Reading the interface between an antibody Fv and a DUF6953 family protein

Our starting design is an antibody Fv that sits against a helical face and neighbouring loops of a DUF6953 family protein from Mycobacteriales. The structures are computed, and every effect comes from comparing predicted interfaces, with nothing measured.

The target: MSTTKEDIACWMIKQFDDQRTISQYAMVTRIKKTFGPEWVYKNENGNPAIHKGVLAEFRKLHNGSIVWDKSYRQWKDTRNKEN

The starting Fv: VH: EVQLQQSGAELVKPGASVKLSCTASGFTSTSLRIHWVKQRPEQGLEWIGRIILDDGITKYDPKFQGKATITADTSSNTAYLQLSSLTSEDTAVYYCARMSTDDYWGQGTTLTVSS VL: DIVLTQSQKFMSTSVGDRVSVTCKASQNIYKLLAWYQQKPGQSPKALIYSARLRYSGVPDRFTGSGSGTDFTLTISNVQSEDLAEYFCQQHYSGTLTFGGGTKLEIK

Folding the sequences together gives this model.
């Protein structure tokens, strides 16, 4: 049972059940620990990054409901706006 | 040990209100999400809503808006479910749960609405 | 809202058999479906999330499959302790919903 890009993307969605806001750094750290280093890399600017195929699946799953905040380099879950 | 402890059984009259509690202990996270689930005999599980304990943000199934109010006390890690204008349809077992990357459920609270 | 249909309300099987519980979603939920087990007199317990990812401590004879609208929980080598009601639950939308449940009887 090999881990797929879709498995990791679904797992990423699930992480927002525990936290409304998750930084890229934190997500990279969790993916590396959970699924291994092949799913993360350092980008051209030396910042931690997630496998591009995983990110593509993640964006498809949340369909804009988990918003990227470039200023703080974090995702915010907007699916839970009531209150 | 990680635990969700619920308040005891309730017997109430139609038209009254009730407030059920769920206290989380043994969790190391401060960002706890607590869900409330209703179960009537032969009717399965119904999600009522949830609260994020540290900021009080709630979400409800539309079916329970106006019936249910979920609140929290972060100092005691306790979530509350208030049910108003009780009818016989509210007779059920009510669970609190952490349905997240971990799975923990309270023991359930039986509510009986009877005249 | 997203309706989950478990078309079989009751199923019977025997120890050692392989049984499949099905769940159909009213719309595409990708793989964002969970399976819960509730044994008589107990609180529900999660088995699987995101269609096929097992929770810690869940025996590997419980497997999940499917995507889109059609999902299956398969129990291989059924044991007497698997007597329970099984519920699917979608976690695609912020408003969670459960299937109606499937009661598994062990002969």
């Amino acid at each position: 049972m090999s881990t797929t890009k879709e498995d990791i993307a679904c797992w990423m969605i699930k992480q927002f059940d525990d936290q409304r806001t998750i930084s890229q750094y934190a997500m990279v750290t969790r993916i590396k620990k959970t699924f291994g280093p092949e799913w993360v890399y350092k980008n051209e600017n030396g910042n931690p990054a997630i496998h591009k195929g995983v990110l593509a699946e993640f964006r498809k799953l949340h369909n804009g409901s988990i918003v990227w905040d470039k200023s703080y380099r974090q995702w915010k879950d907007t699916r839970n706006k009531e209150n | 040990e990680v635990q969700l402890q619920q308040s005891g059984a309730e017997l109430v009259k139609p038209g009254a209100s009730v407030k059920l509690s769920c206290t989380a202990s043994g969790f190391t996270s401060t960002s706890l999400r607590i869900h409330w689930v209703k179960q009537r005999p032969e009717q399965g599980l119904e999600w009522i809503g949830r609260i994020i304990l540290d900021d009080g943000i709630t979400k409800y199934d539309p079916k329970f808006q106006g019936k249910a109010t979920i609140t929290a006390d972060t100092s005691s890690n306790t979530a509350y479910l208030q049910l108003s204008s009780l009818t016989s349809e509210d007779t059920a077992v009510y669970y609190c749960a952490r349905m997240s990357t971990d799975d923990y459920w309270g023991q359930g609270t039986t509510l009986t609405v009877s005249s | 809202d997203i309706v989950l249909t478990q078309s079989q309300k009751f199923m019977s099987t025997s120890v050692g058999d392989r049984v499949s519980v099905t769940c159909k979603a009213s719309q595409n939920i990708y793989k964002l479906l969970a399976w819960y087990q509730q044994k008589p007199g107990q609180s529900p317990k999660a088995l699987i999330y995101s269609a096929r990812l097992r929770y810690s401590g869940v025996p590997d004879r419980f497997t999940g499959s499917g995507s889109g609208t059609d999902f299956t929980l398969t129990i291989s080598n059924v044991q007497s302790e698997d007597l329970a009601e099984y519920f699917c639950q979608q976690h695609y939308s912020g408003t969670l919903t459960f299937g109606g449940g499937t009661k598994l009887e062990i002969k």

Numbering runs sequentially along each chain, without an antibody scheme. Binder residues carry VH or VL, and unlabelled residues belong to the target.

VH Arg33 and VH Arg98 form salt bridges with Asp17 and Asp18, respectively, and VH Ser100 and VH Thr101 hydrogen-bond to Asp18. Earlier in the same helix, VL Lys31 pairs with Glu6 and VL Arg52 with Asp7. Between these acidic patches, VL Leu32, VL Tyr49, VL Ser50 and VL Leu53 cover Cys10, Trp11, Ile13 and Lys14.

VH Ser31Asn, placed in this starting design, leaves predicted binding about where it was. Serine and asparagine both merely graze Asp18 from CDR-H1, and the mutation is set aside.

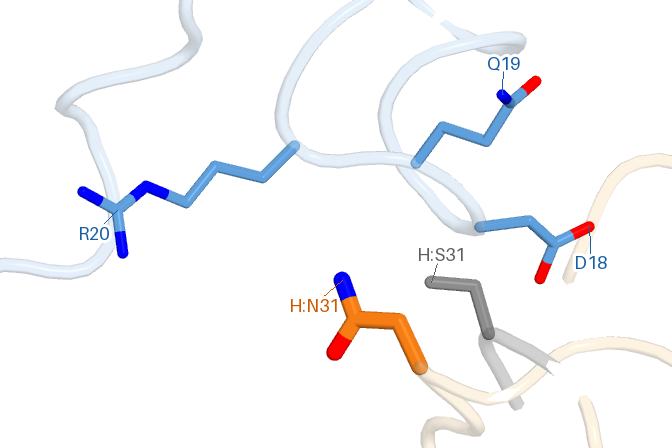
VH Ser31Asn near Asp18, Gln19 and Arg20, with the old side chain gray, the new one orange and target residues blue. The close-ups each come from a single predicted structure, whose polar contacts are dashed; some don't hold up in repeat predictions, and the text doesn't count them.

The predicted outcome for VL Lys31Arg, compared with the start, is a gain. In CDR-L1, lysine lies against Glu6 and Cys10. Arginine keeps that packing, adds Asp7 and moves the salt bridge there from Glu6. Its broad guanidinium group may suit this acidic patch better. Meanwhile, VH Ser29 gains a hydrogen bond to the backbone of Asp18, and VH Arg33 loses its bonds to the target backbone. This variant becomes the current lead.

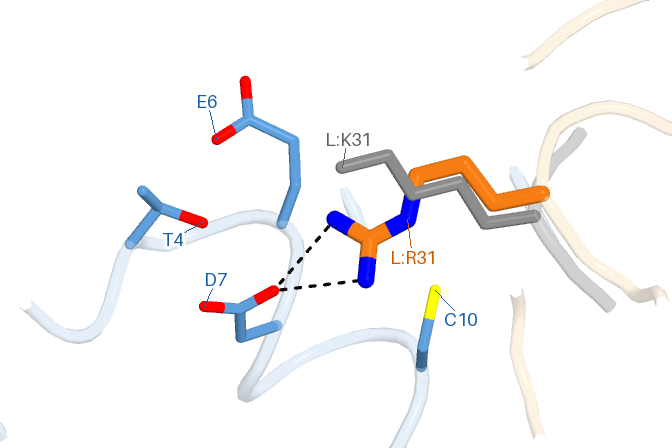
VL Lys31Arg beside Glu6, Asp7 and Cys10.

For VH Ser31Gln, VH Asp55Phe and VL Leu53Lys together, predicted binding is far lower. No reliable pose emerges, so we can only ask what was given up. In the lead, VH Asp55 in CDR-H2 pairs with Arg20, and VL Leu53 in CDR-L2 rests on Asp7 and Trp11. Losing the salt bridge or putting a charge against tryptophan could each be costly.

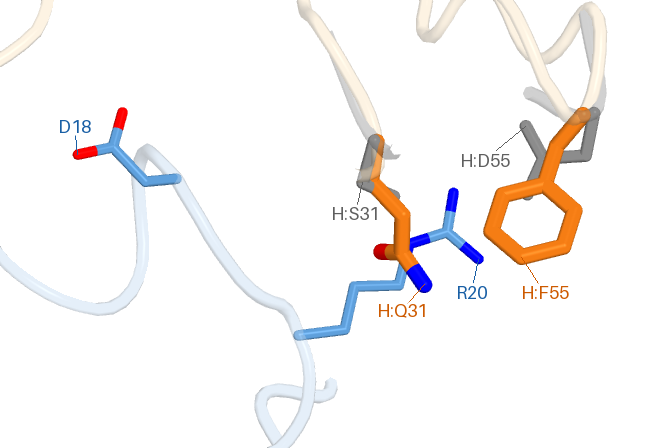
VH Ser31Gln and VH Asp55Phe near Asp18 and Arg20, laid onto the earlier design's pose.

With VH Arg50Tyr, VH Ser100Gly and VL Ser50Gln, the modelled association seems to deteriorate sharply. The tyrosine, in CDR-H2, bonds to Glu82 where arginine only brushed Asn80, and the glutamine reaches beyond Cys10 to Trp11. But glycine in CDR-H3 trades serine's hydrogen bond to Asp18 for a backbone bond to Lys14, and VH Thr101 comes off Lys14. Those losses may outweigh the additions.

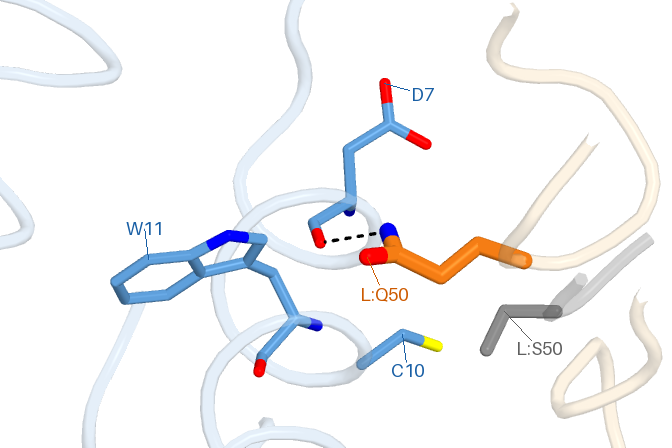
VL Ser50Gln beside Asp7, Cys10 and Trp11.

VH Ser31Asn, VL Tyr30Gln and VL Leu32Phe, applied to the lead, yield a tighter predicted binder. The asparagine now hydrogen-bonds to the backbone of Phe16 and packs against Asp18 and Gln19. In CDR-L1, glutamine largely gives up tyrosine's contact with Leu61, which the phenylalanine takes over, a natural match for an aliphatic side chain. The asparagine alone made no difference in the starting design, so its contribution here is uncertain. All three are carried into the current lead.

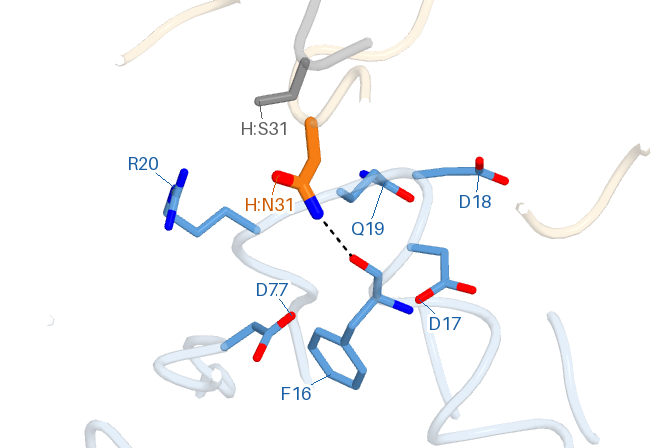
VH Ser31Asn among Phe16, Asp18, Gln19 and Arg20.

VH Ile52Phe leaves predicted binding essentially unchanged. Isoleucine in CDR-H2 packs against Asn80, whereas the ring only skims Arg20. VL Arg31 gains a salt bridge to Glu6 while VH Asn31 loses its bond to Phe16, so the changes may cancel. The isoleucine stays.

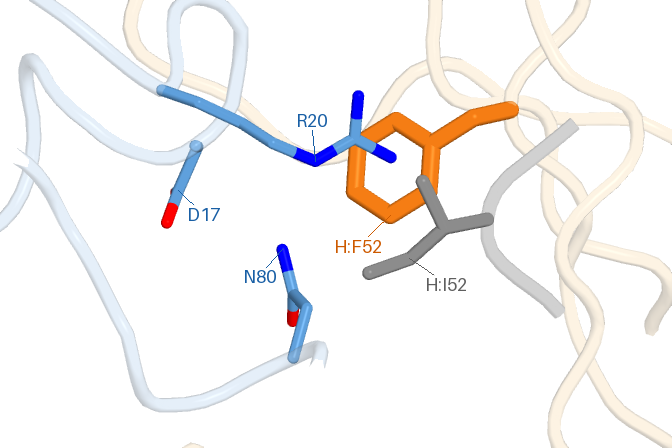
VH Ile52Phe near Arg20 and Asn80.

The computed outcome for VH Thr30Asn, against the current lead, is a wash. Either side chain makes only glancing contact with Asp18 from CDR-H1, and the threonine is kept.

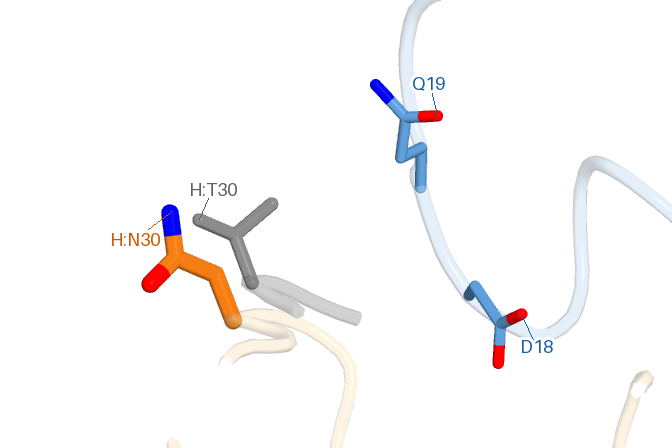
VH Thr30Asn beside Asp18 and Gln19.

For VH Arg98Tyr, predicted binding is steady. The salt bridge from CDR-H3 to Asp18 becomes a hydrogen bond, which suggests a neutral donor can serve here, although VL Arg31 also picks up Glu6. The lead keeps its arginine.

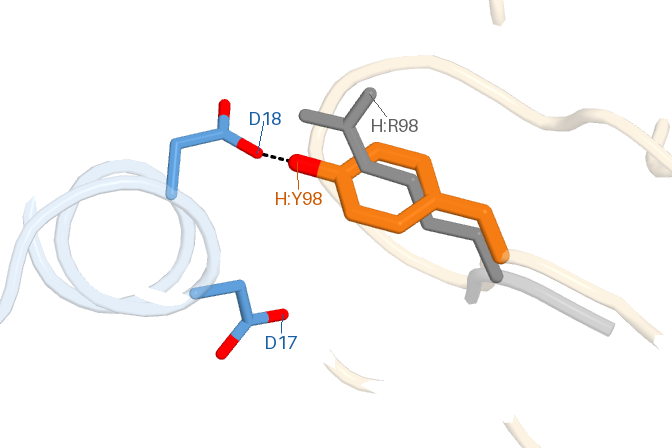
VH Arg98Tyr near Asp17 and Asp18.

With VH Arg33Lys, VH Arg50Phe and VL Tyr49Arg, the modelled association seems to deteriorate greatly, and no dependable pose remains. In the lead, VH Arg33 bridges Asp17 and Asp77, VH Arg50 bonds to Asn80, and the framework residue VL Tyr49 lies on Lys14. Lysine may span the aspartates less well, phenylalanine cannot make the hydrogen bond, and arginine could repel Lys14. We cannot separate these effects.

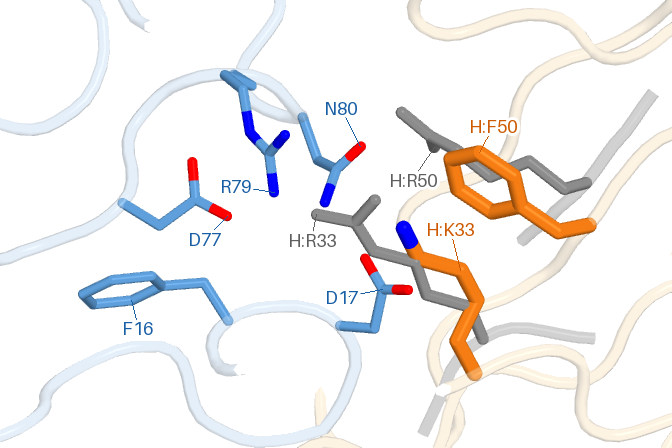
VH Arg33Lys and VH Arg50Phe near Asp17, Asp77 and Asn80.

VL Arg31Trp, VL Arg52His and VL Leu53Val yield a far looser predicted binder, again without a trustworthy pose. Both arginines formed salt bridges with Asp7, and the leucine covered Asp7, Cys10 and Trp11. Stripping positive charge from an acidic patch while shortening its hydrophobic neighbour plausibly undoes this end of the interface.

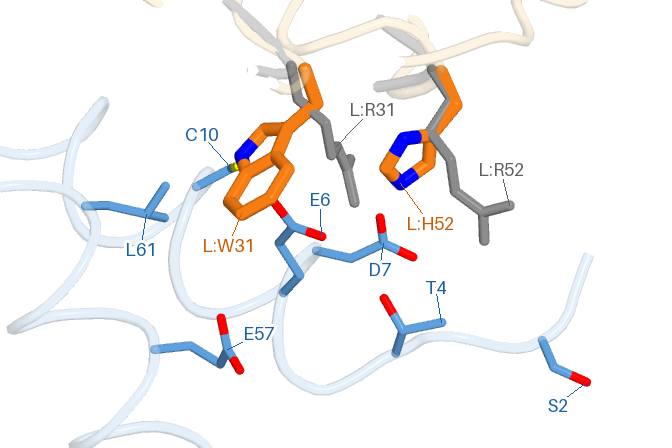
VL Arg31Trp and VL Arg52His near Ser2, Glu6 and Asp7, laid onto the earlier design's pose.

VL Tyr49Phe, placed in the current lead, leaves predicted binding much as it was. The ring still lies on Lys14 and now also meets Trp11, so the hydroxyl appears dispensable. The mutation is not kept.

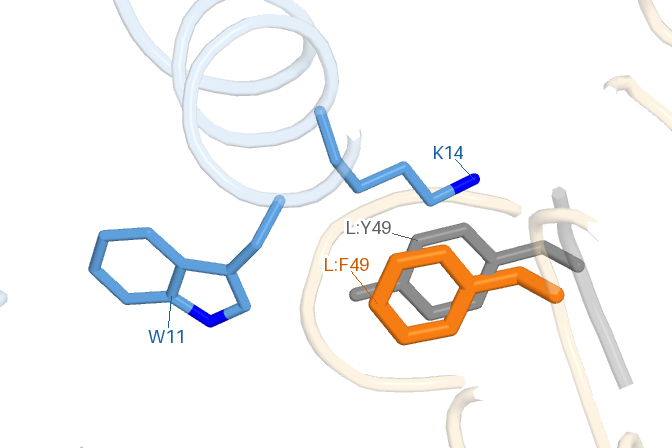
VL Tyr49Phe beside Trp11 and Lys14.

The predicted outcome for VH Arg50Gln, VH Ile57Asn and VL Arg31Leu is a loss. In CDR-H2, glutamine drops the hydrogen bond to Asn80, which asparagine only brushes, as isoleucine did. Leucine still packs against Glu6 and Cys10 but cannot pair with Asp7, and VL Arg52 loses its bond to the Ser2 backbone. Either missing arginine could be responsible.

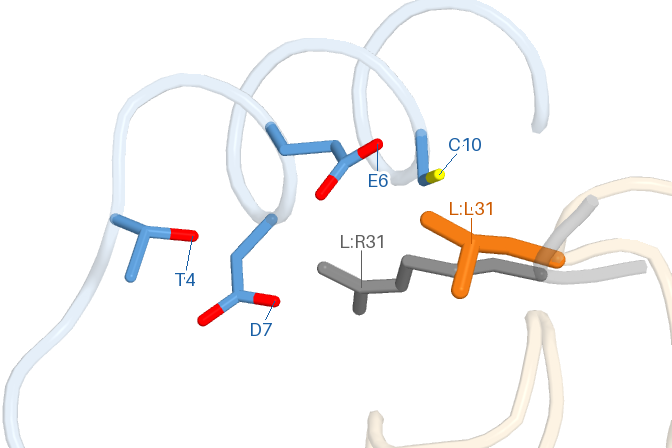
VL Arg31Leu beside Glu6, Asp7 and Cys10.

For VH Asn31Ile, VL Gln30Ala and VL Ser50Val, computed binding is lower. Isoleucine replaces the bond to Phe16 with a backbone-to-backbone bond to Asp18, alanine stays peripheral, and valine extends from Cys10 to Trp11 and Lys14. Despite the added packing, VH Arg33 loses its salt bridge with Asp17, and CDR-H3 packs less against Asp17 and Asp18, which may explain the decline.

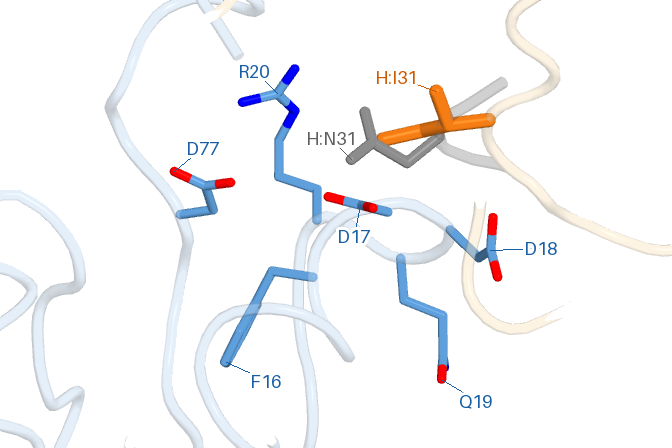
VH Asn31Ile among Phe16, Asp17, Asp18, Gln19 and Arg20.

With VH Met99Asp and VL Gly94Asn, the modelled association seems to improve. The local contacts do not explain it. Methionine in CDR-H3 hardly met Lys14 or Asp17, and aspartate now sits against the like charge of Asp17. VL position 94, in CDR-L3, has no lasting target contact either way. The benefit may be indirect, since VH Asn31 gains a bond to Asn80, VL Arg31 adds a salt bridge to Glu6, and VL Tyr55 settles on Lys14. Both mutations join the current lead.

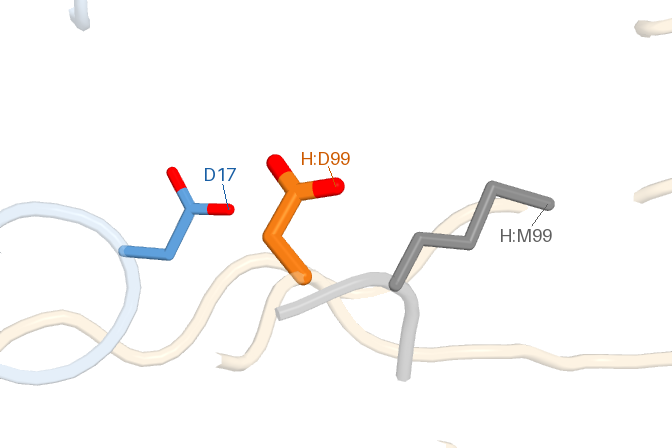
VH Met99Asp beside Asp17.

VL Leu53Tyr yields a far looser predicted binder, with no credible pose. Leucine fits against Asp7, Cys10 and Trp11, and this single mutation shows how sensitive that site is. The variants carrying lysine or valine here also lost their pose, albeit with other changes, so leucine's particular size and shape probably matter.

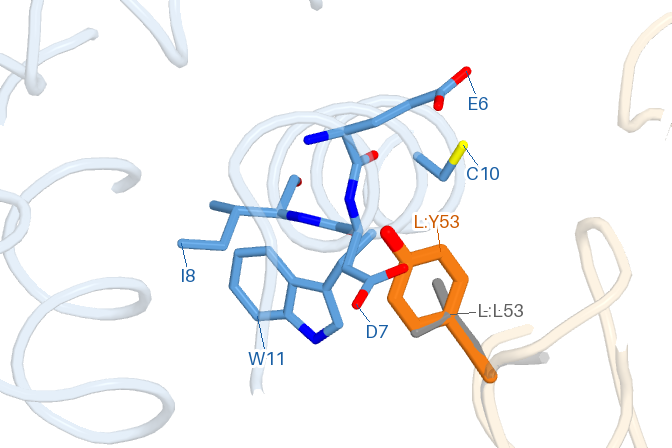
VL Leu53Tyr near Asp7, Cys10 and Trp11, laid onto the earlier design's pose.

The best design overall therefore carries VH Ser31Asn, VH Met99Asp, VL Tyr30Gln, VL Lys31Arg, VL Leu32Phe and VL Gly94Asn. Its interface is confidently modelled, and it is predicted to bind far better than the start.

Its sequence: VH: EVQLQQSGAELVKPGASVKLSCTASGFTSTNLRIHWVKQRPEQGLEWIGRIILDDGITKYDPKFQGKATITADTSSNTAYLQLSSLTSEDTAVYYCARDSTDDYWGQGTTLTVSS VL: DIVLTQSQKFMSTSVGDRVSVTCKASQNIQRFLAWYQQKPGQSPKALIYSARLRYSGVPDRFTGSGSGTDFTLTISNVQSEDLAEYFCQQHYSNTLTFGGGTKLEIK

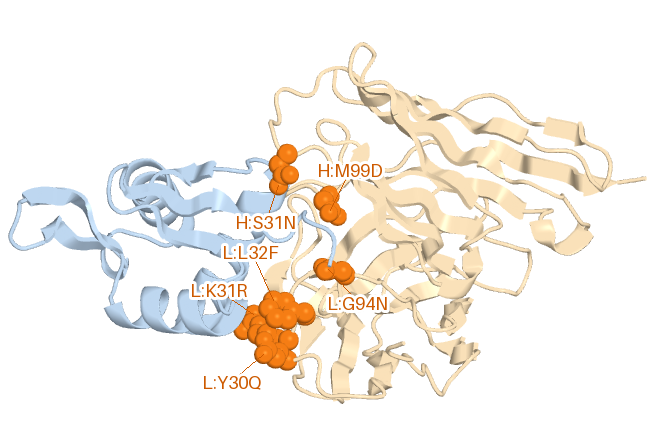
The final complex, with the target pale blue, the binder pale orange and side chains that differ from the start as orange spheres.

So what does this target want? The predictions favor arginine at VL 31 and VL 52 facing Glu6 and Asp7, with leucine at VL 53 against Cys10 and Trp11. They support an aromatic ring at VL 49 over Lys14 and, as part of a combination, phenylalanine at VL 32 against Ile13 and Leu61.

On the VH side, they favor hydrogen-bond donors around Asp18, from positions 98, 100 and 101. With evidence only from combined mutations, they also favor keeping VH Arg33 between Asp17 and Asp77, VH Asp55 opposite Arg20, VH Asn31 by the Phe16 backbone, and arginine at VH 50. They argue against tyrosine at VL 53, against removing positive charge near Asp7, and against trading polar contacts at Asp17 and Asp18 for extra packing elsewhere.